# Fitting a nanobody to a charged patch on an acyltransferase

The site posed a problem of mixed chemistry: its helices and neighbouring loop carried many carboxylates and a few lysines, interspersed with nonpolar side chains. Covering such a surface strips water from charged groups, so a binder has to offer them new partners while also fitting the greasy parts.

The target was 1-acyl-sn-glycerol-3-phosphate acyltransferase from Bacillota, and the binder was a nanobody (VHH). All structures and binding outcomes here came from computation, not from experiment.

Target sequence: MSLYSIAKGILNVVFKFLFRVKVIGAENIPLKGKVIICSNHVSLLDPITVAISVPRRIYFMAKKELFENKILRKLLEKLGAFPVDREGADLAAVKNSLRILKNENALGIFPEGTRVDKENIDNAKPGVTMISIKGKAPIIPIYIDTRYKPFKQTKVIIGEPIALDEYFEKKLNMNNYYDLSKEVMSKIYSLKNSVIN

Starting nanobody: EVQLVESGGRLVRTGGSLRLSCAASGFIFSTYAMGWFRQAPGKEREVVAAILAVSSMTWHADFVKGRFTISRDNAKNTVYLQMNSLKPEDTAVYYCAAVFKILESAIGRADYWGQGTQVTVSS

Predicted structure:
């Protein structure tokens, strides 16, 4: 068993008990092929919550500062994390993201770029649609409905794939990518109200 | 209940202008792309224009480009079609449609349809 599988198994048991994680719509995740898993971002725990809820290994971005320690760097790399520089345009993060998709893997992205206090589609950053369109990969929207209170339910709502196929062969400027990322973020937020039961 | 109610269709002369409105209710309007379709007698329904849910991105069919403009007001749950330089071949029933997908152009299947409003362009 890989380190990833062991860690995921342990964290699944812990999170299901502690945060009563309920997953809705897991069947919407393709079991193979390149795909982008997109979620709202409310906590440092969100990558774990997404990883245990999705039946595939997911590769996530992490702050480059976390990779400065050799031991932590090796651990993060085995868990599927790769570094990103949040302070500017990070061409290396885009290239790494496209490499993950070219290898037919699942890439995790938080379109808001950081954790946010209030839901606002204007928080969406253009990177998610830039990577989806350049990598020709569909987006699976996920809404994490939680405050991460112990023993209070956490809902993970996985929606139907968002296809941006119409845009794959178009030349888009940054404003276009931003506009499309707002559309994706709107779809993510709308999942909150898609399960009333 | 989902409702899309078109209005503004009437008889106009060639070269005239007309503005169609579509009032939406029963769903979260700001999460749907909206489109205008038309169907002339004896012809297939065809897409005229589309607008994405929350961005300013729009798409117009080539046969109306430069003459028709789609817009929306999410605060009023309303989508509009401004039609200028009307031609007799624009005579059709115009339908408002709602689409949950992120689509810019033709061939999506709409999730909801209005009943239509008649536009007639005379010589």
């Amino acid at each position: 068993m890989s380190l990833y599988s062991i860690a995921k198994g342990i964290l699944n048991v812990v999170f299901k008990f502690l945060f009563r994680v309920k997953v809705i719509g897991a069947e919407n995740i393709p079991l193979k092929g390149k795909v982008i898993i997109c979620s709202n971002h409310v906590s440092l725990l969100d990558p774990i919550t997404v990883a245990i809820s999705v039946p595939r290994r997911i590769y996530f971005m992490a702050k480059k500062e976390l990779f400065e320690n050799k031991i932590l760097r090796k651990l993060l790399e085995k868990l599927g994390a790769f570094p990103v520089d949040r302070e500017g345009a990070d061409l290396a993060a885009v290239k790494n993201s496209l490499r993950i998709l070219k290898n037919e893997n699942a890439l995790g992205i938080f379109p808001e770029g950081t954790r946010v206090d209030k839901e606002n589609i204007d928080n969406a950053k253009p990177g998610v649609t830039m990577i989806s369109i350049k990598g020709k990969a569909p987006i699976i929207p996920i809404y994490i409905d939680t405050r991460y209170k112990p023993f209070k339910q956490t809902k993970v709502i996985i929606g139907e794939p968002i296809a941006l196929d119409e845009y794959f062969e178009k030349k888009l400027n940054m404003n276009n990518y931003y506009d499309l990322s707002k559309e994706v973020m709107s779809k993510i937020y709308s999942l909150k109200n898609s399960v009333i039961n | 209940e989902v409702q899309l109610v078109e209005s503004g269709g009437r008889l106009v002369r060639t070269g005239g202008s007309l503005r169609l409105s579509c009032a939406a209710s029963g769903f979260i309007f700001s999460t749907y792309a909206m489109g205008w379709f038309r169907q002339a007698p004896g012809k297939e329904r065809e897409v005229v224009a589309a607008i994405l849910a929350v961005s300013s991105m729009t798409w117009h069919a080539d046969f109306v480009k430069g003459r028709f403009t789609i817009s929306r007001d999410n605060a009023k749950n309303t989508v509009y079609l401004q039609m200028n330089s009307l031609k007799p071949e624009d005579t059709a029933v115009y339908y408002c449609a709602a689409v949950f997908k992120i689509l810019e152009s033709a061939i999506g299947r709409a999730d909801y349809w209005g009943q239509g409003t008649q536009v007639t362009v005379s010589s």

Residues were numbered sequentially along each chain, not by an antibody scheme. Each candidate was made by mutating the baseline, the best nanobody up to that point.

## 1. I102V

In CDR3, I102 nestled against target I162, L164, E183, V184 and K187. Shortening it to valine was predicted to weaken binding, and the candidate could not be placed reliably. The missing carbon probably helped fill this largely nonpolar patch.

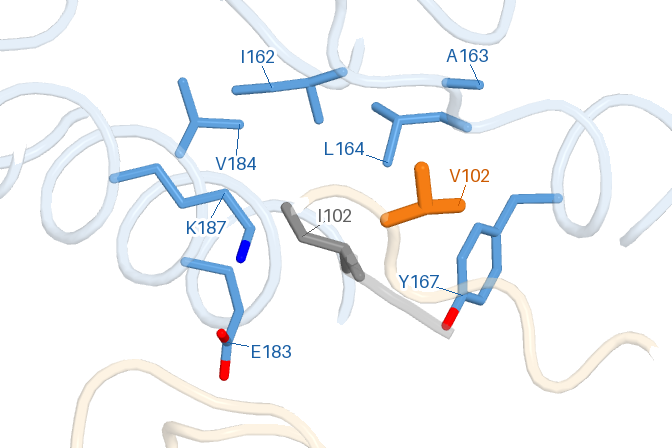
I102V near target I162, L164, V184 and K187, with the old side chain gray, the new one orange and target residues blue. Throughout, dashed lines are the polar contacts of just the one model drawn; the text counts only contacts that most of the models share.

## 2. L52H, A53H, I102H, E104Y

In CDR2, L52 leaned on target E183, and the A53 backbone hydrogen-bonded to it. I102 occupied the nonpolar patch. E104 touched target Y167, formed a salt bridge with K170 and bonded through its backbone to the like-charged E166.

The candidate was predicted to bind worse and had no dependable pose. Histidine may have been too polar for position 102, though no mutation was isolated.

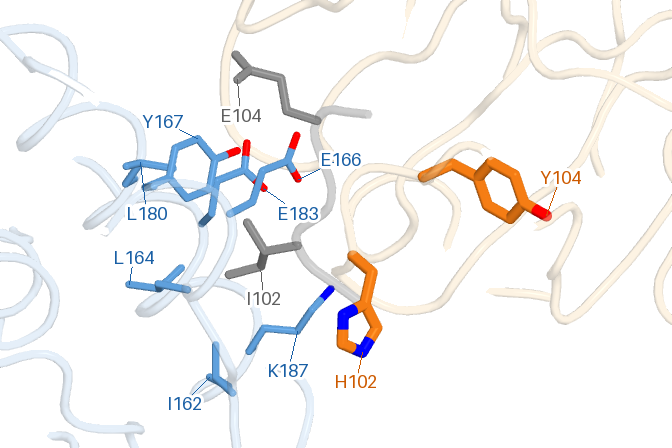
I102H and E104Y, laid onto the baseline's pose, near target L164, E166 and Y167.

## 3. L103N

L103 in CDR3 only grazed target E166 and Y167. The predicted effect of asparagine was negative. No trustworthy complex emerged, and leucine's faint contacts did not explain the loss.

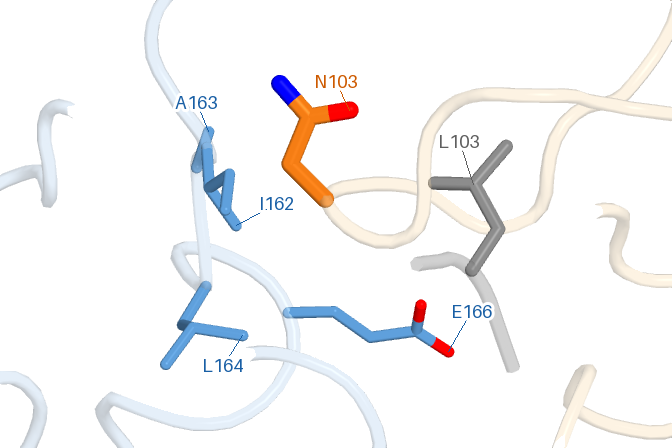
L103N, laid onto the baseline's pose, beside target I162, A163, L164 and E166.

## 4. S55T

S55 in CDR2 rested against target D179 and E183, hydrogen-bonding to the latter through backbone and side chain. Threonine was predicted to weaken binding and left the pose uncertain. It retained a hydroxyl, so its extra methyl group may have been awkward in this particular baseline.

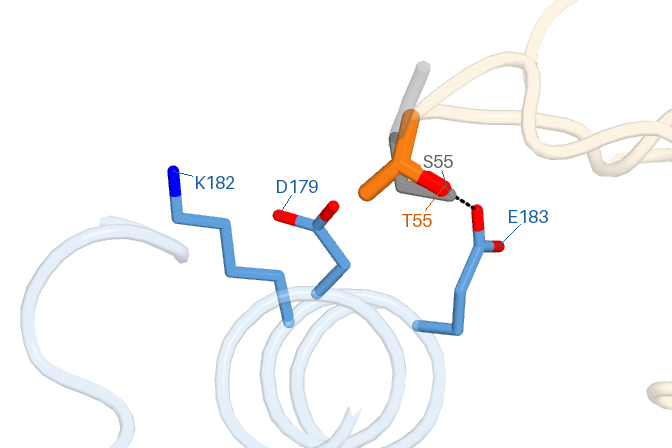
S55T beside target D179, K182 and E183.

## 5. F100P

F100 in CDR3 lay against target K187 and hydrogen-bonded to it through the backbone. With proline, the nanobody was predicted to bind worse and lacked a reliable placement. The constrained backbone may have distorted the loop.

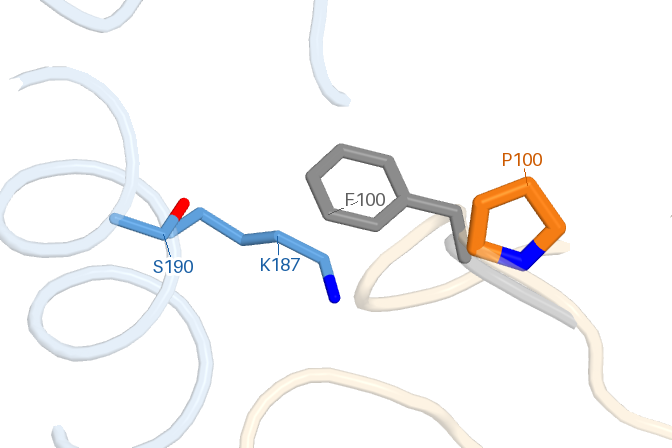
F100P, laid onto the baseline's pose, near target K187 and S190.

## 6. V54Y

V54 in CDR2 sat among target I121, K182, E183 and S186, its backbone bonded to E183. Tyrosine had a strongly negative predicted effect, with no convincing pose. A space that suited valine was probably too tight for the ring.

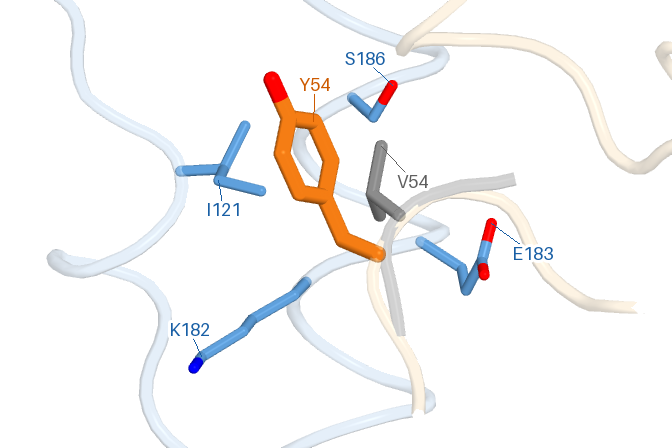
V54Y among target I121, K182, E183 and S186.

## 7. T31Q, A53K, S55N, I102V

T31 in CDR1 touched target S190 and bonded through its backbone to K187. A53 and S55 hydrogen-bonded to target E183, while I102 filled the nonpolar patch.

This combination was predicted to bind far worse, and its position was unresolved. I102V had been unfavourable alone, and the other mutations presumably added to the cost.

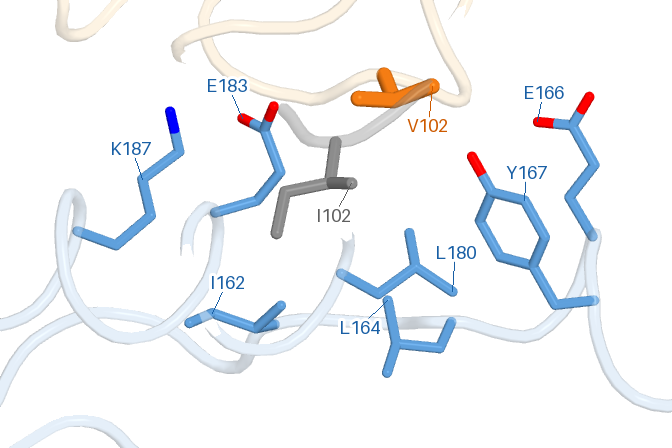
I102V, laid onto the baseline's pose, near target I162, L164, E183 and K187.

## 8. F100R

Arginine replaced the F100 ring beside target K187. The mutation was predicted to weaken binding. Repulsion between the positive side chains was plausible, but there was no reliable structure to confirm it.

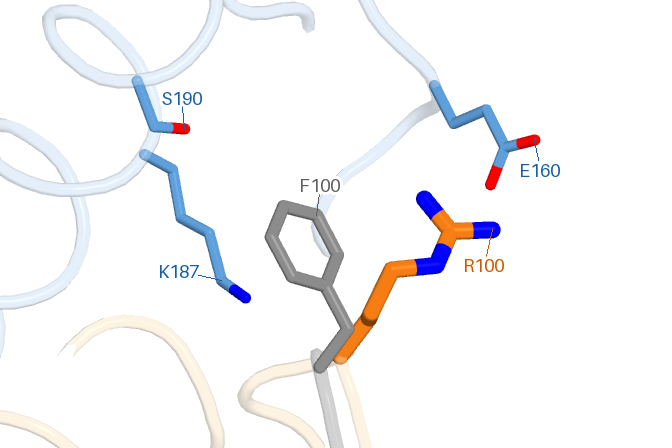
F100R near target E160, K187 and S190.

## 9. T31D, S55T, L103N, E104F

T31 contacted target K187 and S190, and S55 contacted target D179 and E183. L103 brushed target E166 and Y167, while E104 paired with target K170 but sat close to the negative E166.

The candidate was predicted to bind far better and became the baseline, carrying all four mutations forward.

T55 kept the hydrogen bonds to target E183 and also reached K182. D31 made no lasting contact, N103 skimmed target P161, I162 and A163, and F104 grazed target E166. Nanobody W59 now lay against target E166 and Y167 and bonded to the E166 backbone. The backbone bonds from A53 and F100 disappeared, as did V54's contact with target S186.

Relieving repulsion at target E166 may have helped, but E104F was not tested alone. Since S55T and L103N had each been unfavourable, their effects were either outweighed or altered by the accompanying mutations.

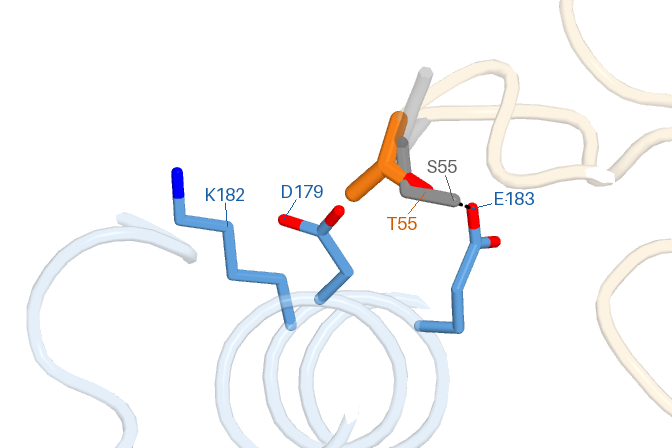
S55T alongside target D179, K182 and E183.

## 10. L52V, M57F, F104L, S105A

L52 touched target E183, and M57 in CDR2 stretched across target Y167, N176, D179 and L180. S105 rested on target E166, which F104 only brushed.

Together, the mutations were predicted to weaken binding greatly, leaving no credible pose. A rigid ring may have fitted poorly in place of flexible methionine, although any of the four could have contributed.

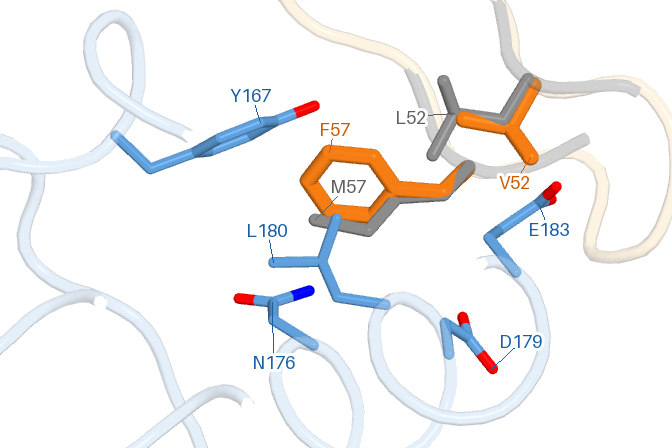
M57F and L52V, laid onto the baseline's pose, near target Y167, D179, L180 and E183.

## 11. F100N

In this baseline, F100 lay against target S190. Asparagine was predicted to strengthen binding, and it was kept.

N100 hydrogen-bonded to target K187, suggesting that a neutral amide suited the lysine better than a ring or a positive charge. Backbone bonds returned from D31 to target K187 and from A53 to target E183, and V54 regained target S186. W59 lost its contacts with target E166 and Y167, so the benefit may have involved a broader resettling.

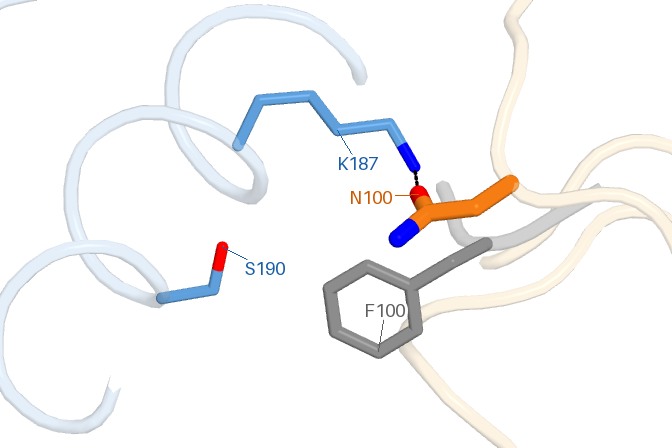
F100N beside target K187 and S190.

## 12. F104H

F104 now rested on target E166 and Y167, with a backbone bond to E166. The predicted effect of histidine was strongly negative.

H104 nevertheless preserved those contacts and added hydrogen bonds to both residues, while nanobody K101 gained a salt bridge with target E160. The contacts did not explain the result, though the cost of dehydrating a polar ring was one possibility.

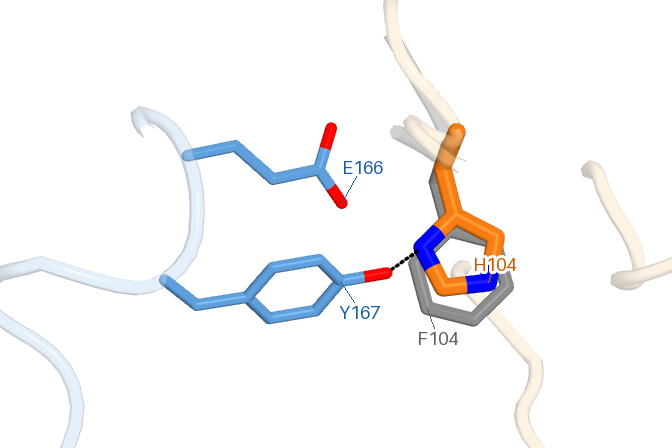
F104H beside target E166 and Y167.

## 13. S30V, D31N, L52S, N100R

S30 in CDR1 lightly touched target S186, and L52 leaned on target E183. The D31 backbone and N100 side chain both bonded to target K187.

The resulting nanobody was predicted to bind much worse and could not be positioned with confidence. Arginine near target K187 was a suspect, as in candidate 8, but its share was unknown.

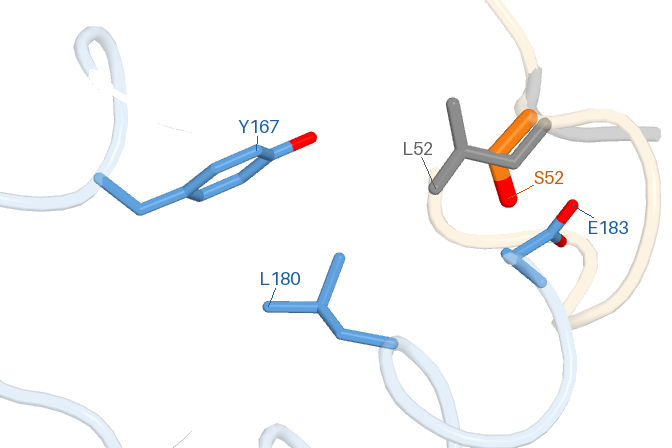
L52S, laid onto the baseline's pose, near target Y167, L180 and E183.

## 14. S30R, D31Q, A53P, F104S

S30 grazed target S186. The backbones of D31, A53 and F104 bonded to target K187, E183 and E166, respectively, and F104 also lay against target E166 and Y167. The predicted effect was negative.

R30 found no stable partner, while Q31 kept the backbone bond and touched target S190. P53, lacking an amide hydrogen, lost the bond to target E183. S104 hydrogen-bonded to target E166 without the ring's packing, and I102 lost target V184. Any of these losses could have mattered.

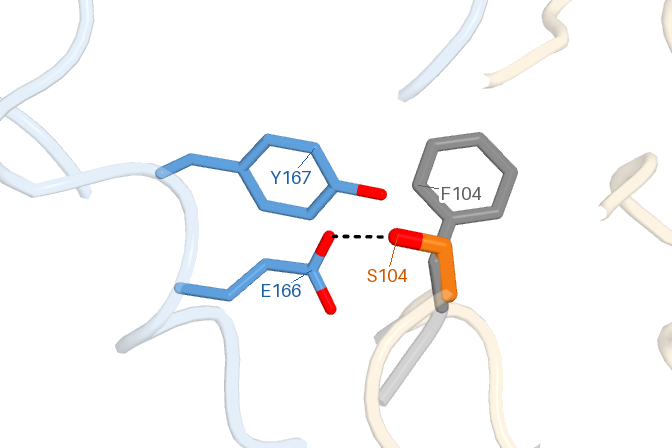
F104S next to target E166 and Y167.

## 15. F104S

Here the only mutation replaced the F104 ring lying on target E166 and Y167 with serine. It was predicted to weaken binding sharply, and no dependable pose emerged. Together with F104H, this suggested a preference for nonpolar bulk. The milder loss in candidate 14 implied that the surrounding sequence mattered too.

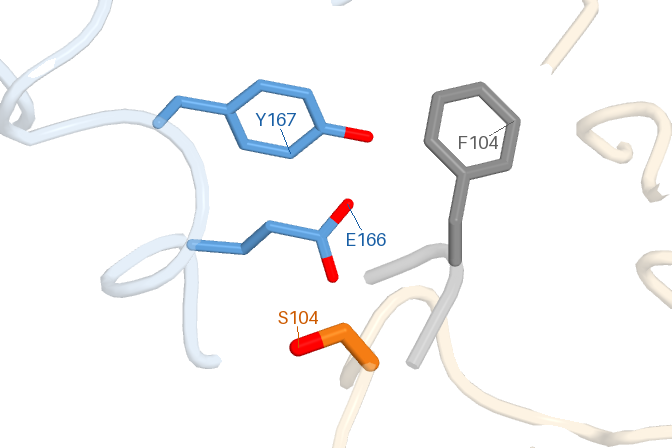
F104S, laid onto the baseline's pose, beside target E166 and Y167.

## 16. G108R

G108 in CDR3 had no persistent contact with the target. The arginine candidate was predicted to bind better and became the baseline.

R108 made no lasting contact either, but N103 gained packing against target L164. The benefit was probably indirect: replacing glycine may have steadied the loop, or the positive charge may have complemented the acidic surface.

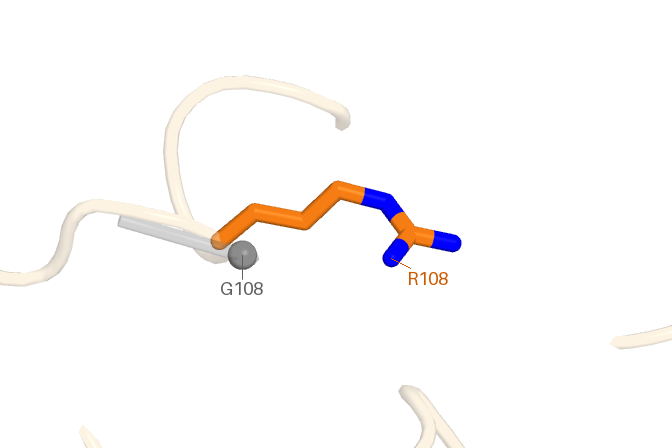
G108R, with no target residue close enough to be drawn.

## 17. S30T, M57E, N103H, S105I

S30 brushed target S186, and M57 lay on target D179 and L180. N103 touched target L164 and E166 and hydrogen-bonded to D165. S105 bonded to target E166 through backbone and hydroxyl.

This set was predicted to bind far worse, with its placement uncertain. Putting a carboxylate beside target D179 and removing the serine hydroxyl were plausible costs, neither tested separately.

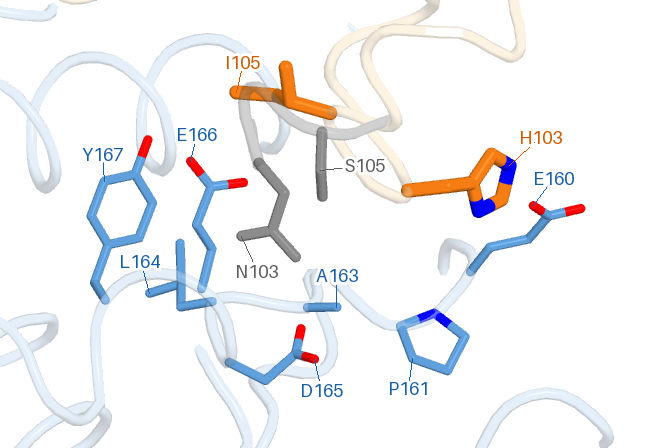
N103H and S105I, laid onto the baseline's pose, near target L164, D165, E166 and Y167.

## 18. D111E

D111 in CDR3 did not consistently touch the target. Glutamate left predicted binding essentially unchanged, and the baseline stood. E111 also lacked a steady partner, as might be expected of a swap that conserved charge outside the contact surface.

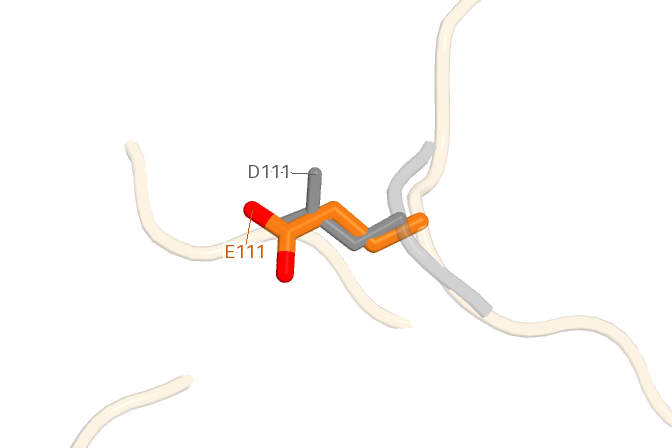
D111E, with no target residue near enough to appear.

## What the predictions favoured

The best design was candidate 16, carrying T31D, S55T, F100N, L103N, E104F and G108R. It was predicted to bind far better than the start, with a confidently modelled interface.

Final nanobody: EVQLVESGGRLVRTGGSLRLSCAASGFIFSDYAMGWFRQAPGKEREVVAAILAVTSMTWHADFVKGRFTISRDNAKNTVYLQMNSLKPEDTAVYYCAAVNKINFSAIRRADYWGQGTQVTVSS

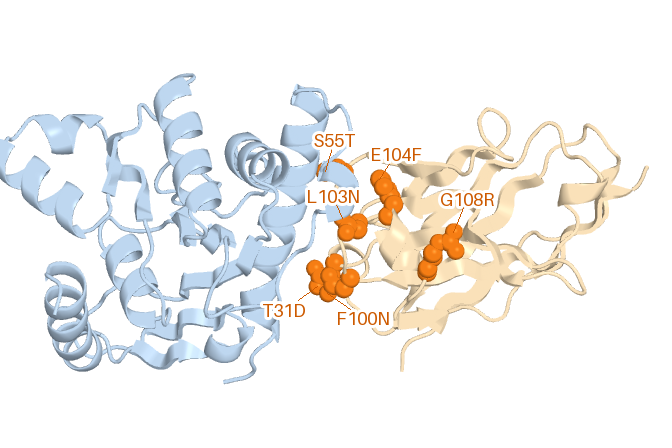
The final complex, with the target pale blue, the nanobody pale orange and side chains that differ from the start as orange spheres.

The predictions favoured a CDR2 that surrounded target E183 with hydrogen bonds from the backbones of A53, V54 and T55 and from the T55 hydroxyl. L52, compact V54 and flexible M57 supplied the packing around it.

In CDR3, they favoured a full-sized isoleucine at 102 against target I162, L164 and V184, and a nonpolar ring at 104 against target E166 and Y167. A neutral amide at 100 joined the D31 backbone in holding target K187. K101 paired with target E160, while the small polar N103 and S105 bonded to target D165 and E166, respectively. Arginine was preferred to glycine at 108 despite lacking a steady contact.

Single mutations argued against a bulky ring at 54, proline or arginine at 100, a shorter side chain at 102, and histidine or serine at 104. Extra hydrogen bonds did not guarantee better predicted binding, and mutations that were unfavourable alone could still belong to a favoured combination.